# A nanobody interface with a Bacillota DUF4406 domain-containing protein

The starting design was a 116-residue nanobody (VHH) modelled against a largely helical surface of a DUF4406 domain-containing protein from Bacillota. All structures and binding effects described here were inferred by computation, not observed in experiments.

Target sequence: MKNIVLCGSMKVKDEIIRIKDILERNGWNVFLPKECMEGLPKLIASRKHFERIINEDNPYILIVNATKNGIENYIGPNSFAEIAFAFFYNKKVYLLNDYYEPYLDELEGWNILPLKGNLDNIK

Starting nanobody sequence: QVQLQESGGGLVQPGGSLRLSCAASGDISRFIFGGWYRQSPGKQRELVATIVLEWLALHVYSVKGRFTISRENAKNAWYLQMNSLKPEDTGVYYCHALEETGARSWGQGTQVTVSS

Predicted starting complex, target first:
Amino acid sequence: MKNIVLCGSMKVKDEIIRIKDILERNGWNVFLPKECMEGLPKLIASRKHFERIINEDNPYILIVNATKNGIENYIGPNSFAEIAFAFFYNKKVYLLNDYYEPYLDELEGWNILPLKGNLDNIK
Amino acid sequence: QVQLQESGGGLVQPGGSLRLSCAASGDISRFIFGGWYRQSPGKQRELVATIVLEWLALHVYSVKGRFTISRENAKNAWYLQMNSLKPEDTGVYYCHALEETGARSWGQGTQVTVSS
């Protein structure tokens, strides 16, 4: 069973749950964002999530870059840090949607792969 | 626009050390990515080390354990401590920063030459 870690804001919780259900039906072992740690300082919660990225057995990383406040494909600072971390640890990193244009140079240069909504393209 | 200025490059023997500094003309608290790239002769510019947000320091495998990136908000600066230098480390080192908005800044570069 392949492991996949979802990264993204719990402001798009319904989409994250929908993606989890699809991936589980396709045989993935899915790890969700740690919204239950929102009572912790954001830095500590992020560090615990980073430990999951390197401690799970060779996980794939999926960034749920949903529309936020009318901005398509949005990647916030915490998601950008997760992408950078996963890249430096040689993980396979996918974006659920297309590139977030303001960070395009980094995303393309790091070979981060946009699924453009098609979860069947995770390989 | 924030301007970046590198310093600390030079000629050093293999096994030596250098400390690169990148001074910013303004407040670095708005940068989500600050780091060091290098360009060896005839090669593409490559990421060497970065500090993401204010705390997540990352180094590429070839320099891990030898180079240490750090950030000093009070001085609006990033640093790259370079120890155990090898001839392969020779190149022009560029400071680079990315704002949350996507605005990018690059320094002019500082030459590092590791030669006996």
């Amino acid at each position: 069973m392949k492991n996949i870690v979802l990264c993204g804001s719990m402001k798009v919780k319904d989409e994250i749950i929908r993606i989890k259900d699809i991936l589980e039906r396709n045989g993935w072992n899915v790890f969700l964002p740690k919204e239950c740690m929102e009572g912790l300082p954001k830095l500590i919660a992020s560090r615990k999530h980073f430990e999951r990225i390197i401690n799970e057995d060779n996980p794939y990383i999926l960034i749920v870059n949903a529309t936020k406040n009318g901005i398509e494909n949005y990647i916030g600072p915490n998601s950008f840090a997760e992408i950078a971390f996963a890249f430096f640890y040689n993980k396979k990193v996918y974006l659920l949607n297309d590139y977030y244009e303001p960070y395009l140079d980094e995303l393309e240069g790091w070979n981060i792969l946009p699924l453009k909504g098609n979860l069947d393209n995770i390989k | 626009q924030v301007q970046l200025q590198e310093s600390g490059g030079g000629l050093v023997q293999p096994g030596g050390s250098l400390r690169l500094s990148c001074a910013a003309s303004g407040d670095i608290s708005r940068f989500i990515f600050g780091g060091w790239y290098r360009q060896s002769p005839g090669k593409q510019r490559e990421l060497v080390a970065t500090i993401v947000l204010e705390w997540l320091a990352l180094h590429v495998y070839s320099v891990k354990g030898r180079f240490t990136i750090s950030r000093e908000n009070a001085k609006n600066a990033w640093y790259l401590q370079m120890n155990s230098l090898k001839p392969e480390d020779t190149g022009v080192y560029y400071c680079h920063a990315l704002e949350e908005t996507g605005a990018r800044s690059w320094g002019q570069g500082t030459q590092v030459t590791v030669s006996s």

Residues were numbered sequentially along each chain, without an antibody numbering scheme. In CDR1, binder Ile32 and Phe33 met target Phe80 and its neighbours. CDR2 laid Val52, Leu53, Leu56 and Leu58 along the target's helical stretch from Pro77 to Phe88, while binder Trp55 reached target Leu43, Arg47 and Phe50. Binder Leu47, Thr50 and Val60 also gathered around target Phe88. CDR3 brought Leu98, Glu100 and Arg104 to the target segment from Pro102 to Glu106.

Every change was made in the binder, and each mutant was compared with the parent sequence, meaning the best design at that point.

## The helical face and its flanking contacts

Leu58Gln, in CDR2, was predicted to be strongly deleterious. The leucine had rested against target Ala84, Phe85 and Phe88, and the mutant could not be placed reliably on the target. A polar amide was probably a poor match for this patch, whose side chains offered no hydrogen bonds to replace those lost with water.

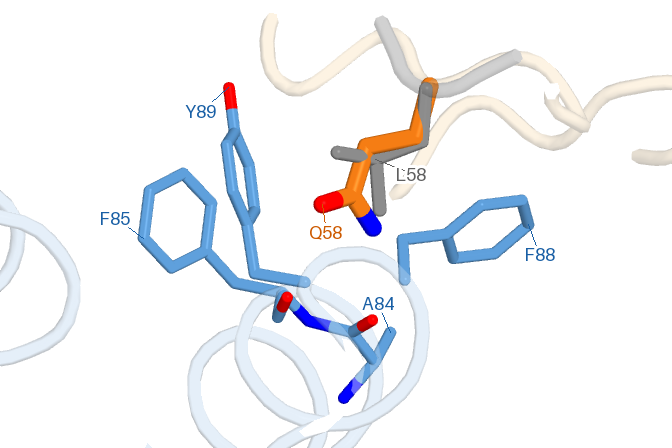
Binder Leu58Gln is shown with the old side chain in gray, the new one in orange, and target Ala84, Phe85, Phe88 and Tyr89 in blue. Only one of the repeated predictions is pictured each time, with dashes for its possible hydrogen bonds; the discussion ignores those that don't recur across predictions.

The mutant combining Leu58Phe in CDR2 with Glu100Arg and Gly102Asn in CDR3 ranked far lower than the parent sequence. Besides enlarging position 58, it altered a glutamate that had touched target Pro77 and made a backbone hydrogen bond to Tyr103, and a glycine that had grazed target Pro102 and Tyr103. No dependable binding mode emerged, and the contributions of the changes could not be separated.

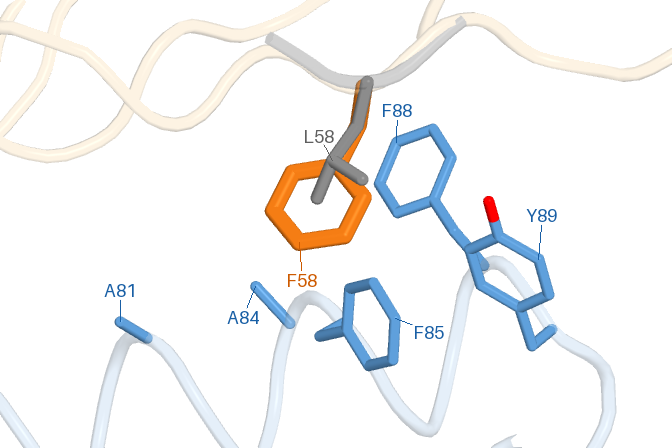
Binder Leu58Phe is overlaid on the parent pose beside target Ala81, Ala84, Phe85, Phe88 and Tyr89.

With Ile32Met and Phe33Asn in CDR1 and Gly102Asp in CDR3, predicted affinity was much lower. Binder Ile32 had contacted target Pro77, Phe80 and Tyr103, and binder Phe33 had lain against target Phe80 and Trp110. The mutant's placement was uncertain. Removing a ring from this aromatic cluster was a plausible cause, although that change was not tested alone.

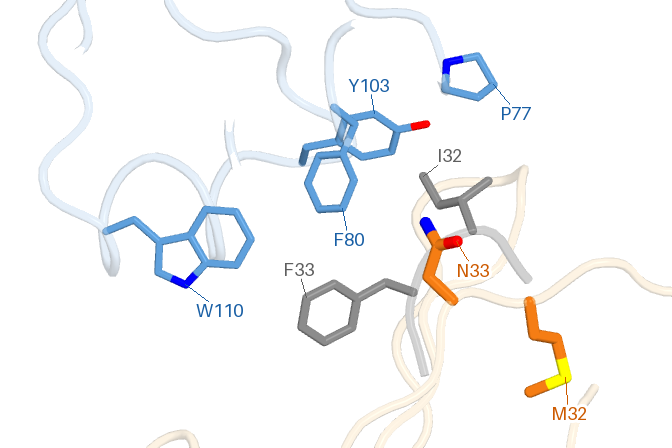
Binder Ile32Met and Phe33Asn are superimposed on the parent pose with target Pro77, Phe80, Tyr103 and Trp110.

## CDR3 and the neighbouring nonpolar surface

Glu100Gln was predicted to be neutral and was not carried forward. Like the glutamate, the glutamine leaned on target Pro77 and made a backbone hydrogen bond to target Tyr103. Neither interaction required a negative charge, which probably explained why an amide of similar shape served about as well.

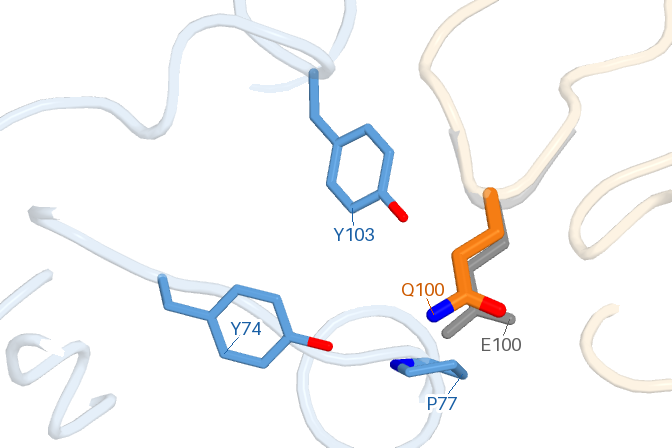
Binder Glu100Gln is shown near target Tyr74, Pro77 and Tyr103.

Leu98Thr, also in CDR3, came out far behind in the prediction. The leucine had sat among target Phe80, Tyr103 and Glu106, whereas the threonine mutant gave no trustworthy complex. Being shorter, more polar and branched close to the backbone, threonine may have been unable to fill the space beside the target's rings.

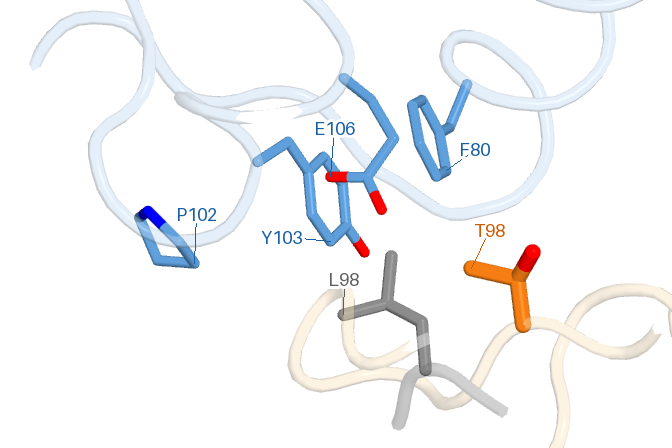
Target Phe80, Pro102, Tyr103 and Glu106 are drawn around binder Leu98Thr.

Together, Leu53Pro and Leu58Met in CDR2 and Glu99Tyr in CDR3 were expected to hurt considerably. Binder Leu53 had covered target Pro77 and Ala81, binder Leu58 had occupied the patch around target Phe85, and binder Glu99 had only brushed target Tyr103. Proline could have distorted CDR2, but without a reliable model of the complex no single change could be blamed.

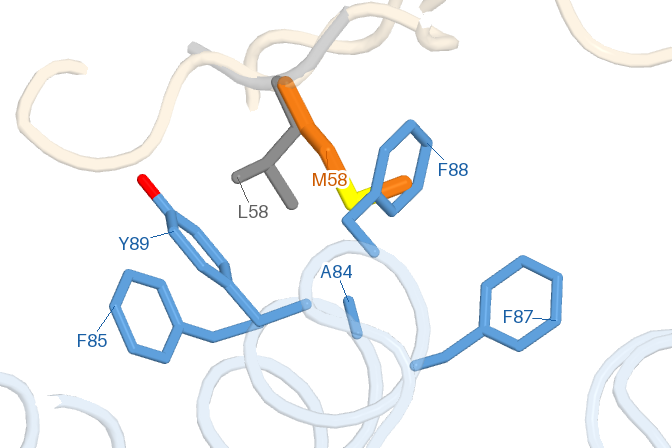
Binder Leu58Met is laid onto the parent pose near target Ala84, Phe85, Phe87, Phe88 and Tyr89.

A mutant carrying Phe33Leu, Thr50Ala and Gly102Glu, one change in each CDR, ranked much lower. It trimmed the side chain facing target Phe80 and Trp110, shortened one touching target Phe88, and introduced a charge near target Pro102 and Tyr103. Its orientation on the target was unresolved, so reduced packing and the added charge both remained possible explanations.

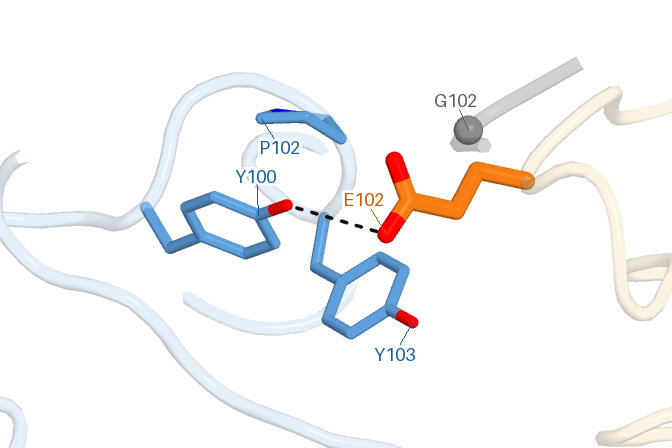
Binder Gly102Glu is shown beside target Tyr100, Pro102 and Tyr103.

The CDR3 change Arg104Phe was predicted to be highly deleterious. The arginine had lain against target Asp105, formed salt bridges with Asp105 and Glu106, and donated a hydrogen bond to the backbone of target Pro102. The mutant had no well-defined binding mode, probably because a phenyl ring offered this acidic site neither a positive charge nor a hydrogen-bond donor.

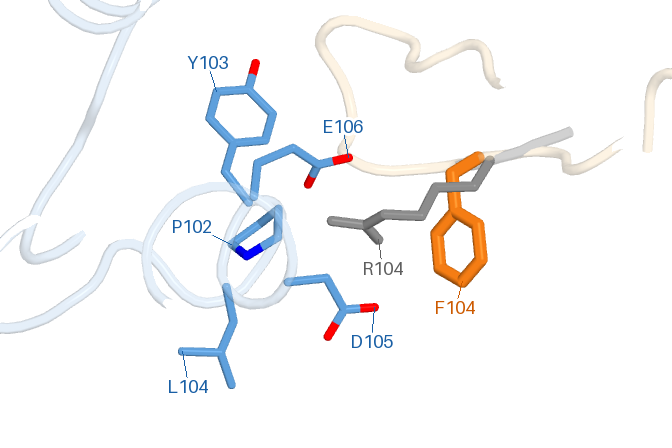
Binder Arg104Phe is drawn with the target segment from Pro102 to Glu106.

Predicted affinity was far lower for Leu53Tyr in CDR2. The leucine had fitted against target Pro77 and Ala81, and no convincing arrangement was found with tyrosine. Because these small target residues let the binder approach the helix closely, a long, rigid ring with a polar tip may have been difficult to accommodate.

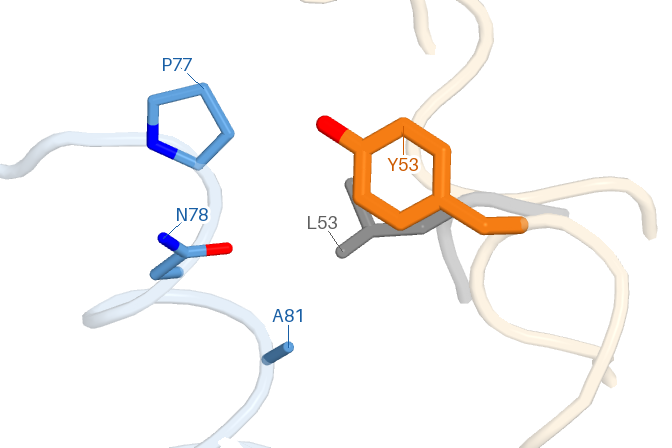
Target Pro77, Asn78 and Ala81 are shown with binder Leu53Tyr.

Arg104Ile ranked far below the parent sequence. Isoleucine could reproduce neither the arginine's salt bridges to target Asp105 and Glu106 nor its hydrogen bond to target Pro102, and the complex could not be modelled with confidence. Alongside the phenylalanine result, this suggested that nonpolar bulk, whether aromatic or aliphatic, was no substitute for those polar interactions.

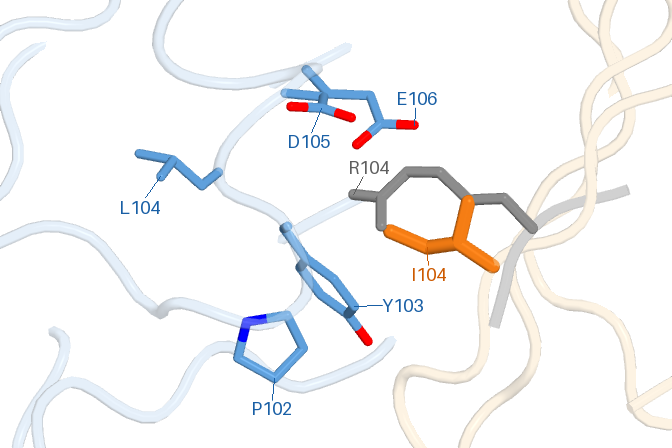
Binder Arg104Ile is shown alongside target Pro102, Tyr103, Leu104, Asp105 and Glu106.

Leu98Met was predicted to be beneficial and became part of the parent sequence. The methionine kept the leucine's contacts with target Phe80 and Tyr103, though not the one with Glu106. The contacts alone did not explain the gain. One possibility was that a flexible, unbranched, nonpolar chain settled more comfortably against the rings while retaining the reach that threonine lacked.

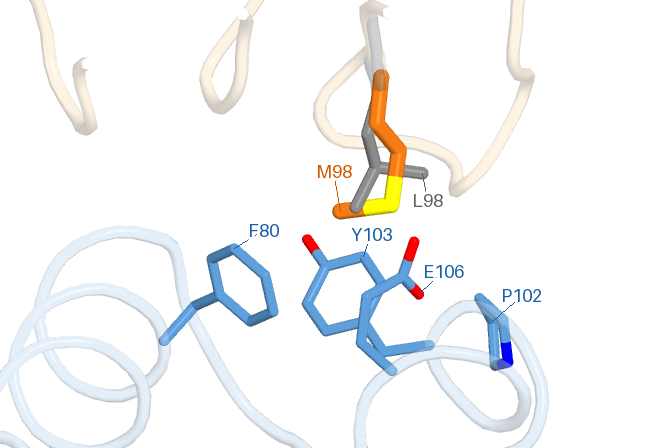
Binder Leu98Met is drawn among target Phe80, Pro102, Tyr103 and Glu106.

## The target's aromatic patches and the loops facing them

Leu56Tyr, made in CDR2 of the Met98 parent sequence, came out far behind in the prediction. The leucine had touched target Phe50, Ala81 and Phe85, but the tyrosine kept only Phe50. Elsewhere, binder Trp55 lost its contacts with target Arg47 and Phe50, and binder Arg104 lost its salt bridge to target Asp105. These wider losses suggested that the larger ring did not fit and shifted the binder.

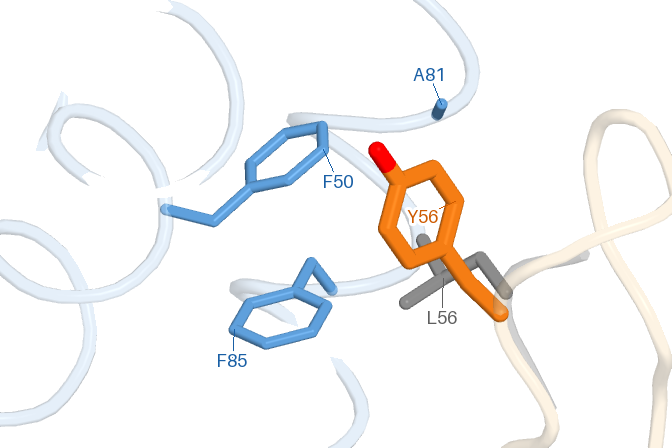
Target Phe50, Ala81 and Phe85 are drawn with binder Leu56Tyr.

With Ile32Phe and Gly34Ile in CDR1 and Ala103Arg in CDR3, predicted affinity was higher, and all three changes joined Met98 in the parent sequence. Binder Phe32 met target Pro77, Phe80 and Tyr103, as the isoleucine had, while binder Phe33 and Met98 each gained contact with target Glu106. Binder positions 34 and 103 made no persistent target contact before or after. The new ring may have suited its aromatic surroundings, but the other changes could have acted through loop shape, so the gain belonged to the set.

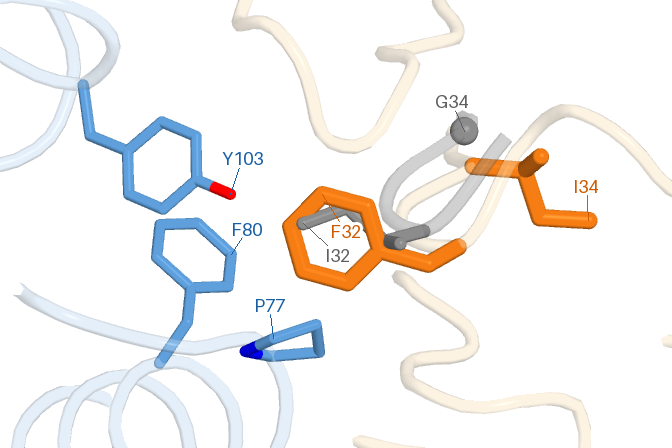
Binder Ile32Phe and Gly34Ile are shown with target Pro77, Phe80 and Tyr103.

Phe33Ala in CDR1, combined with Thr50Phe and Leu58Asp in CDR2, was expected to hurt severely. Binder Phe33 had engaged target Phe80, Glu106 and Trp110, whereas alanine scarcely reached Phe80. The new ring at binder position 50 kept target Phe88 and added Phe80 and Trp110, and binder Leu47 picked up target Phe87. Binder Asp58, however, held none of the leucine's contacts with target Ala84, Phe85 and Phe88. The added packing apparently did not offset the losses.

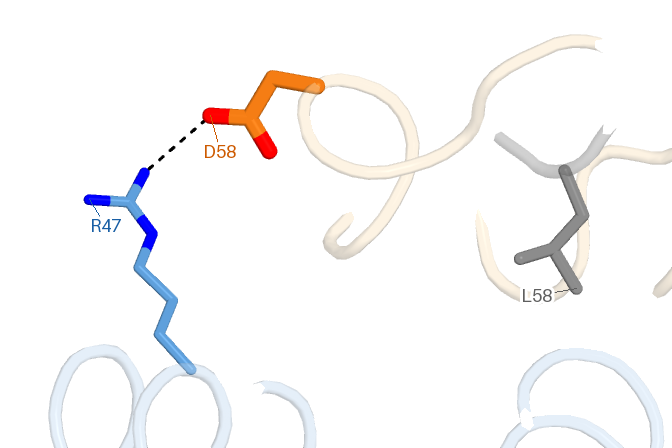
Binder Leu58Asp is shown with target Arg47, the parent binder having been laid onto the mutant's pose.

The mutant bearing Phe33Tyr, Leu56Ile and Arg104Lys ranked lower than the parent sequence. Binder Tyr33 retained target Phe80 and Trp110 but lost Glu106, and binder Ile56 kept target Phe85 while exchanging Ala81 for Phe50. Binder Lys104 preserved the hydrogen bond to target Pro102 and the salt bridge to Glu106, and still touched Asp105 but no longer formed a salt bridge with it. The conservative chemistry may have limited the penalty, which could not be assigned to any one change.

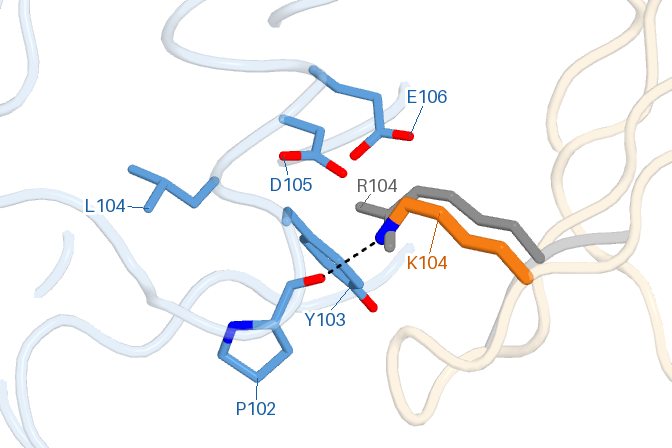
The target segment from Pro102 to Glu106 is shown beside binder Arg104Lys.

Phe32Asn in CDR1, with Leu53Gly and Leu56Arg in CDR2, was predicted to be strongly deleterious. In the parent sequence, Phe32 had covered target Pro77, Phe80 and Tyr103, Leu53 had met target Pro77, Asn78 and Ala81, and Leu56 had rested on target Ala81 and Phe85. No credible complex was obtained, consistent with the combined cost of removing nonpolar side chains and bringing a charge to a hydrophobic surface.

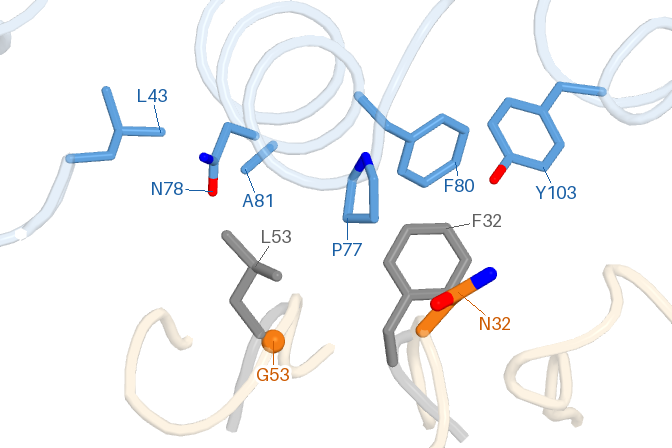
Binder Phe32Asn and Leu53Gly are overlaid on the parent pose with target Leu43, Pro77, Asn78, Phe80, Ala81 and Tyr103.

Predicted affinity was much lower when Trp55Phe and Leu58Pro in CDR2 accompanied Met98Phe in CDR3. Binder position 55 traded target Arg47 for Leu43, Ser46 and Phe50, and binder Pro58 lost the leucine's hold on target Ala84, Phe85 and Phe88. Binder Phe98 kept the methionine's partners, target Phe80, Tyr103 and Glu106. Binder Leu47 gained target Phe87, while binder Phe33 lost target Glu106. Lost packing at position 58 was a reasonable suspect, though it was not isolated.

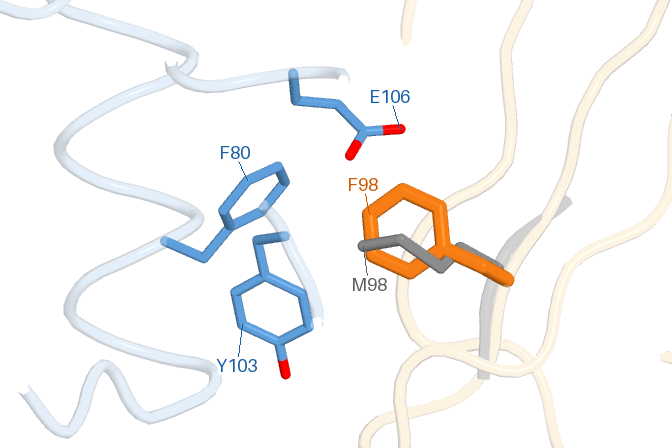
Binder Met98Phe is drawn with target Phe80, Tyr103 and Glu106.

Phe32Tyr, in CDR1, ranked far lower. Of the phenylalanine's target partners, Pro77, Phe80 and Tyr103, the tyrosine retained only Pro77. Binder Phe33 and Met98 also parted from target Glu106, and binder Leu53 from target Asn78. Since the only addition was a hydroxyl group, the site probably lacked either room or a hydrogen-bond partner at the tip of the ring.

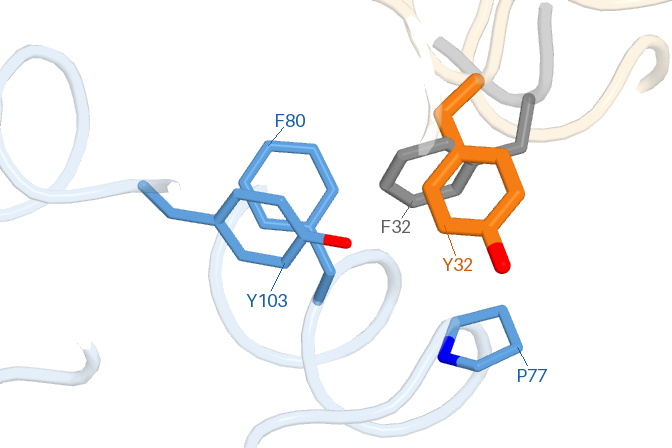
Target Pro77, Phe80 and Tyr103 are shown with binder Phe32Tyr.

## The interface as a whole

The best design carried Ile32Phe, Gly34Ile, Leu98Met and Ala103Arg. It ranked far higher than the starting design, and its interface was predicted with confidence.

Final nanobody sequence: QVQLQESGGGLVQPGGSLRLSCAASGDISRFFFIGWYRQSPGKQRELVATIVLEWLALHVYSVKGRFTISRENAKNAWYLQMNSLKPEDTGVYYCHAMEETGRRSWGQGTQVTVSS

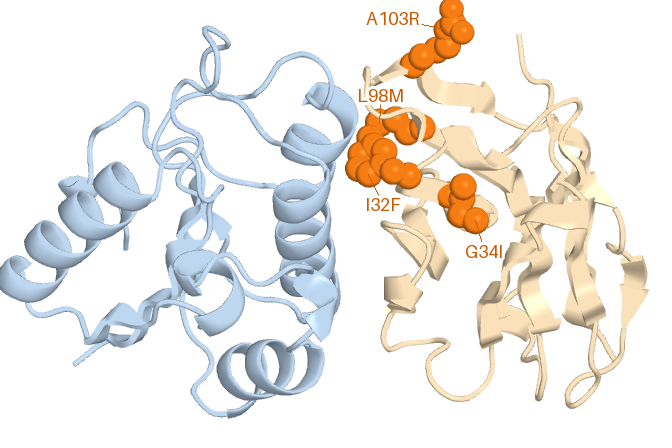
The whole final complex is shown with the target in pale blue, the binder in pale orange, and side chains that differ from the start as orange spheres.

The predictions favored a closely fitted nonpolar surface with a positive charge at its edge. Against target Phe80, Tyr103 and Trp110, the preferred binder residues were Phe32, Phe33 and Met98. Methionine's advantage was shown on its own, whereas Phe32 arrived with Ile34 and Arg103, and Phe33 was varied only in combinations. Along the target helix from Pro77 to Phe88, no tested replacement improved on leucine at binder positions 53, 56 or 58. Opposite target Asp105 and Glu106, the predictions favored arginine at binder position 104, while binder position 100 accepted glutamate or glutamine.

The changes to avoid, according to the predictions, were polar side chains in place of the nonpolar ones at binder positions 58 and 98, hydrophobic replacements for Arg104, and tyrosine at positions 32, 53 and 56.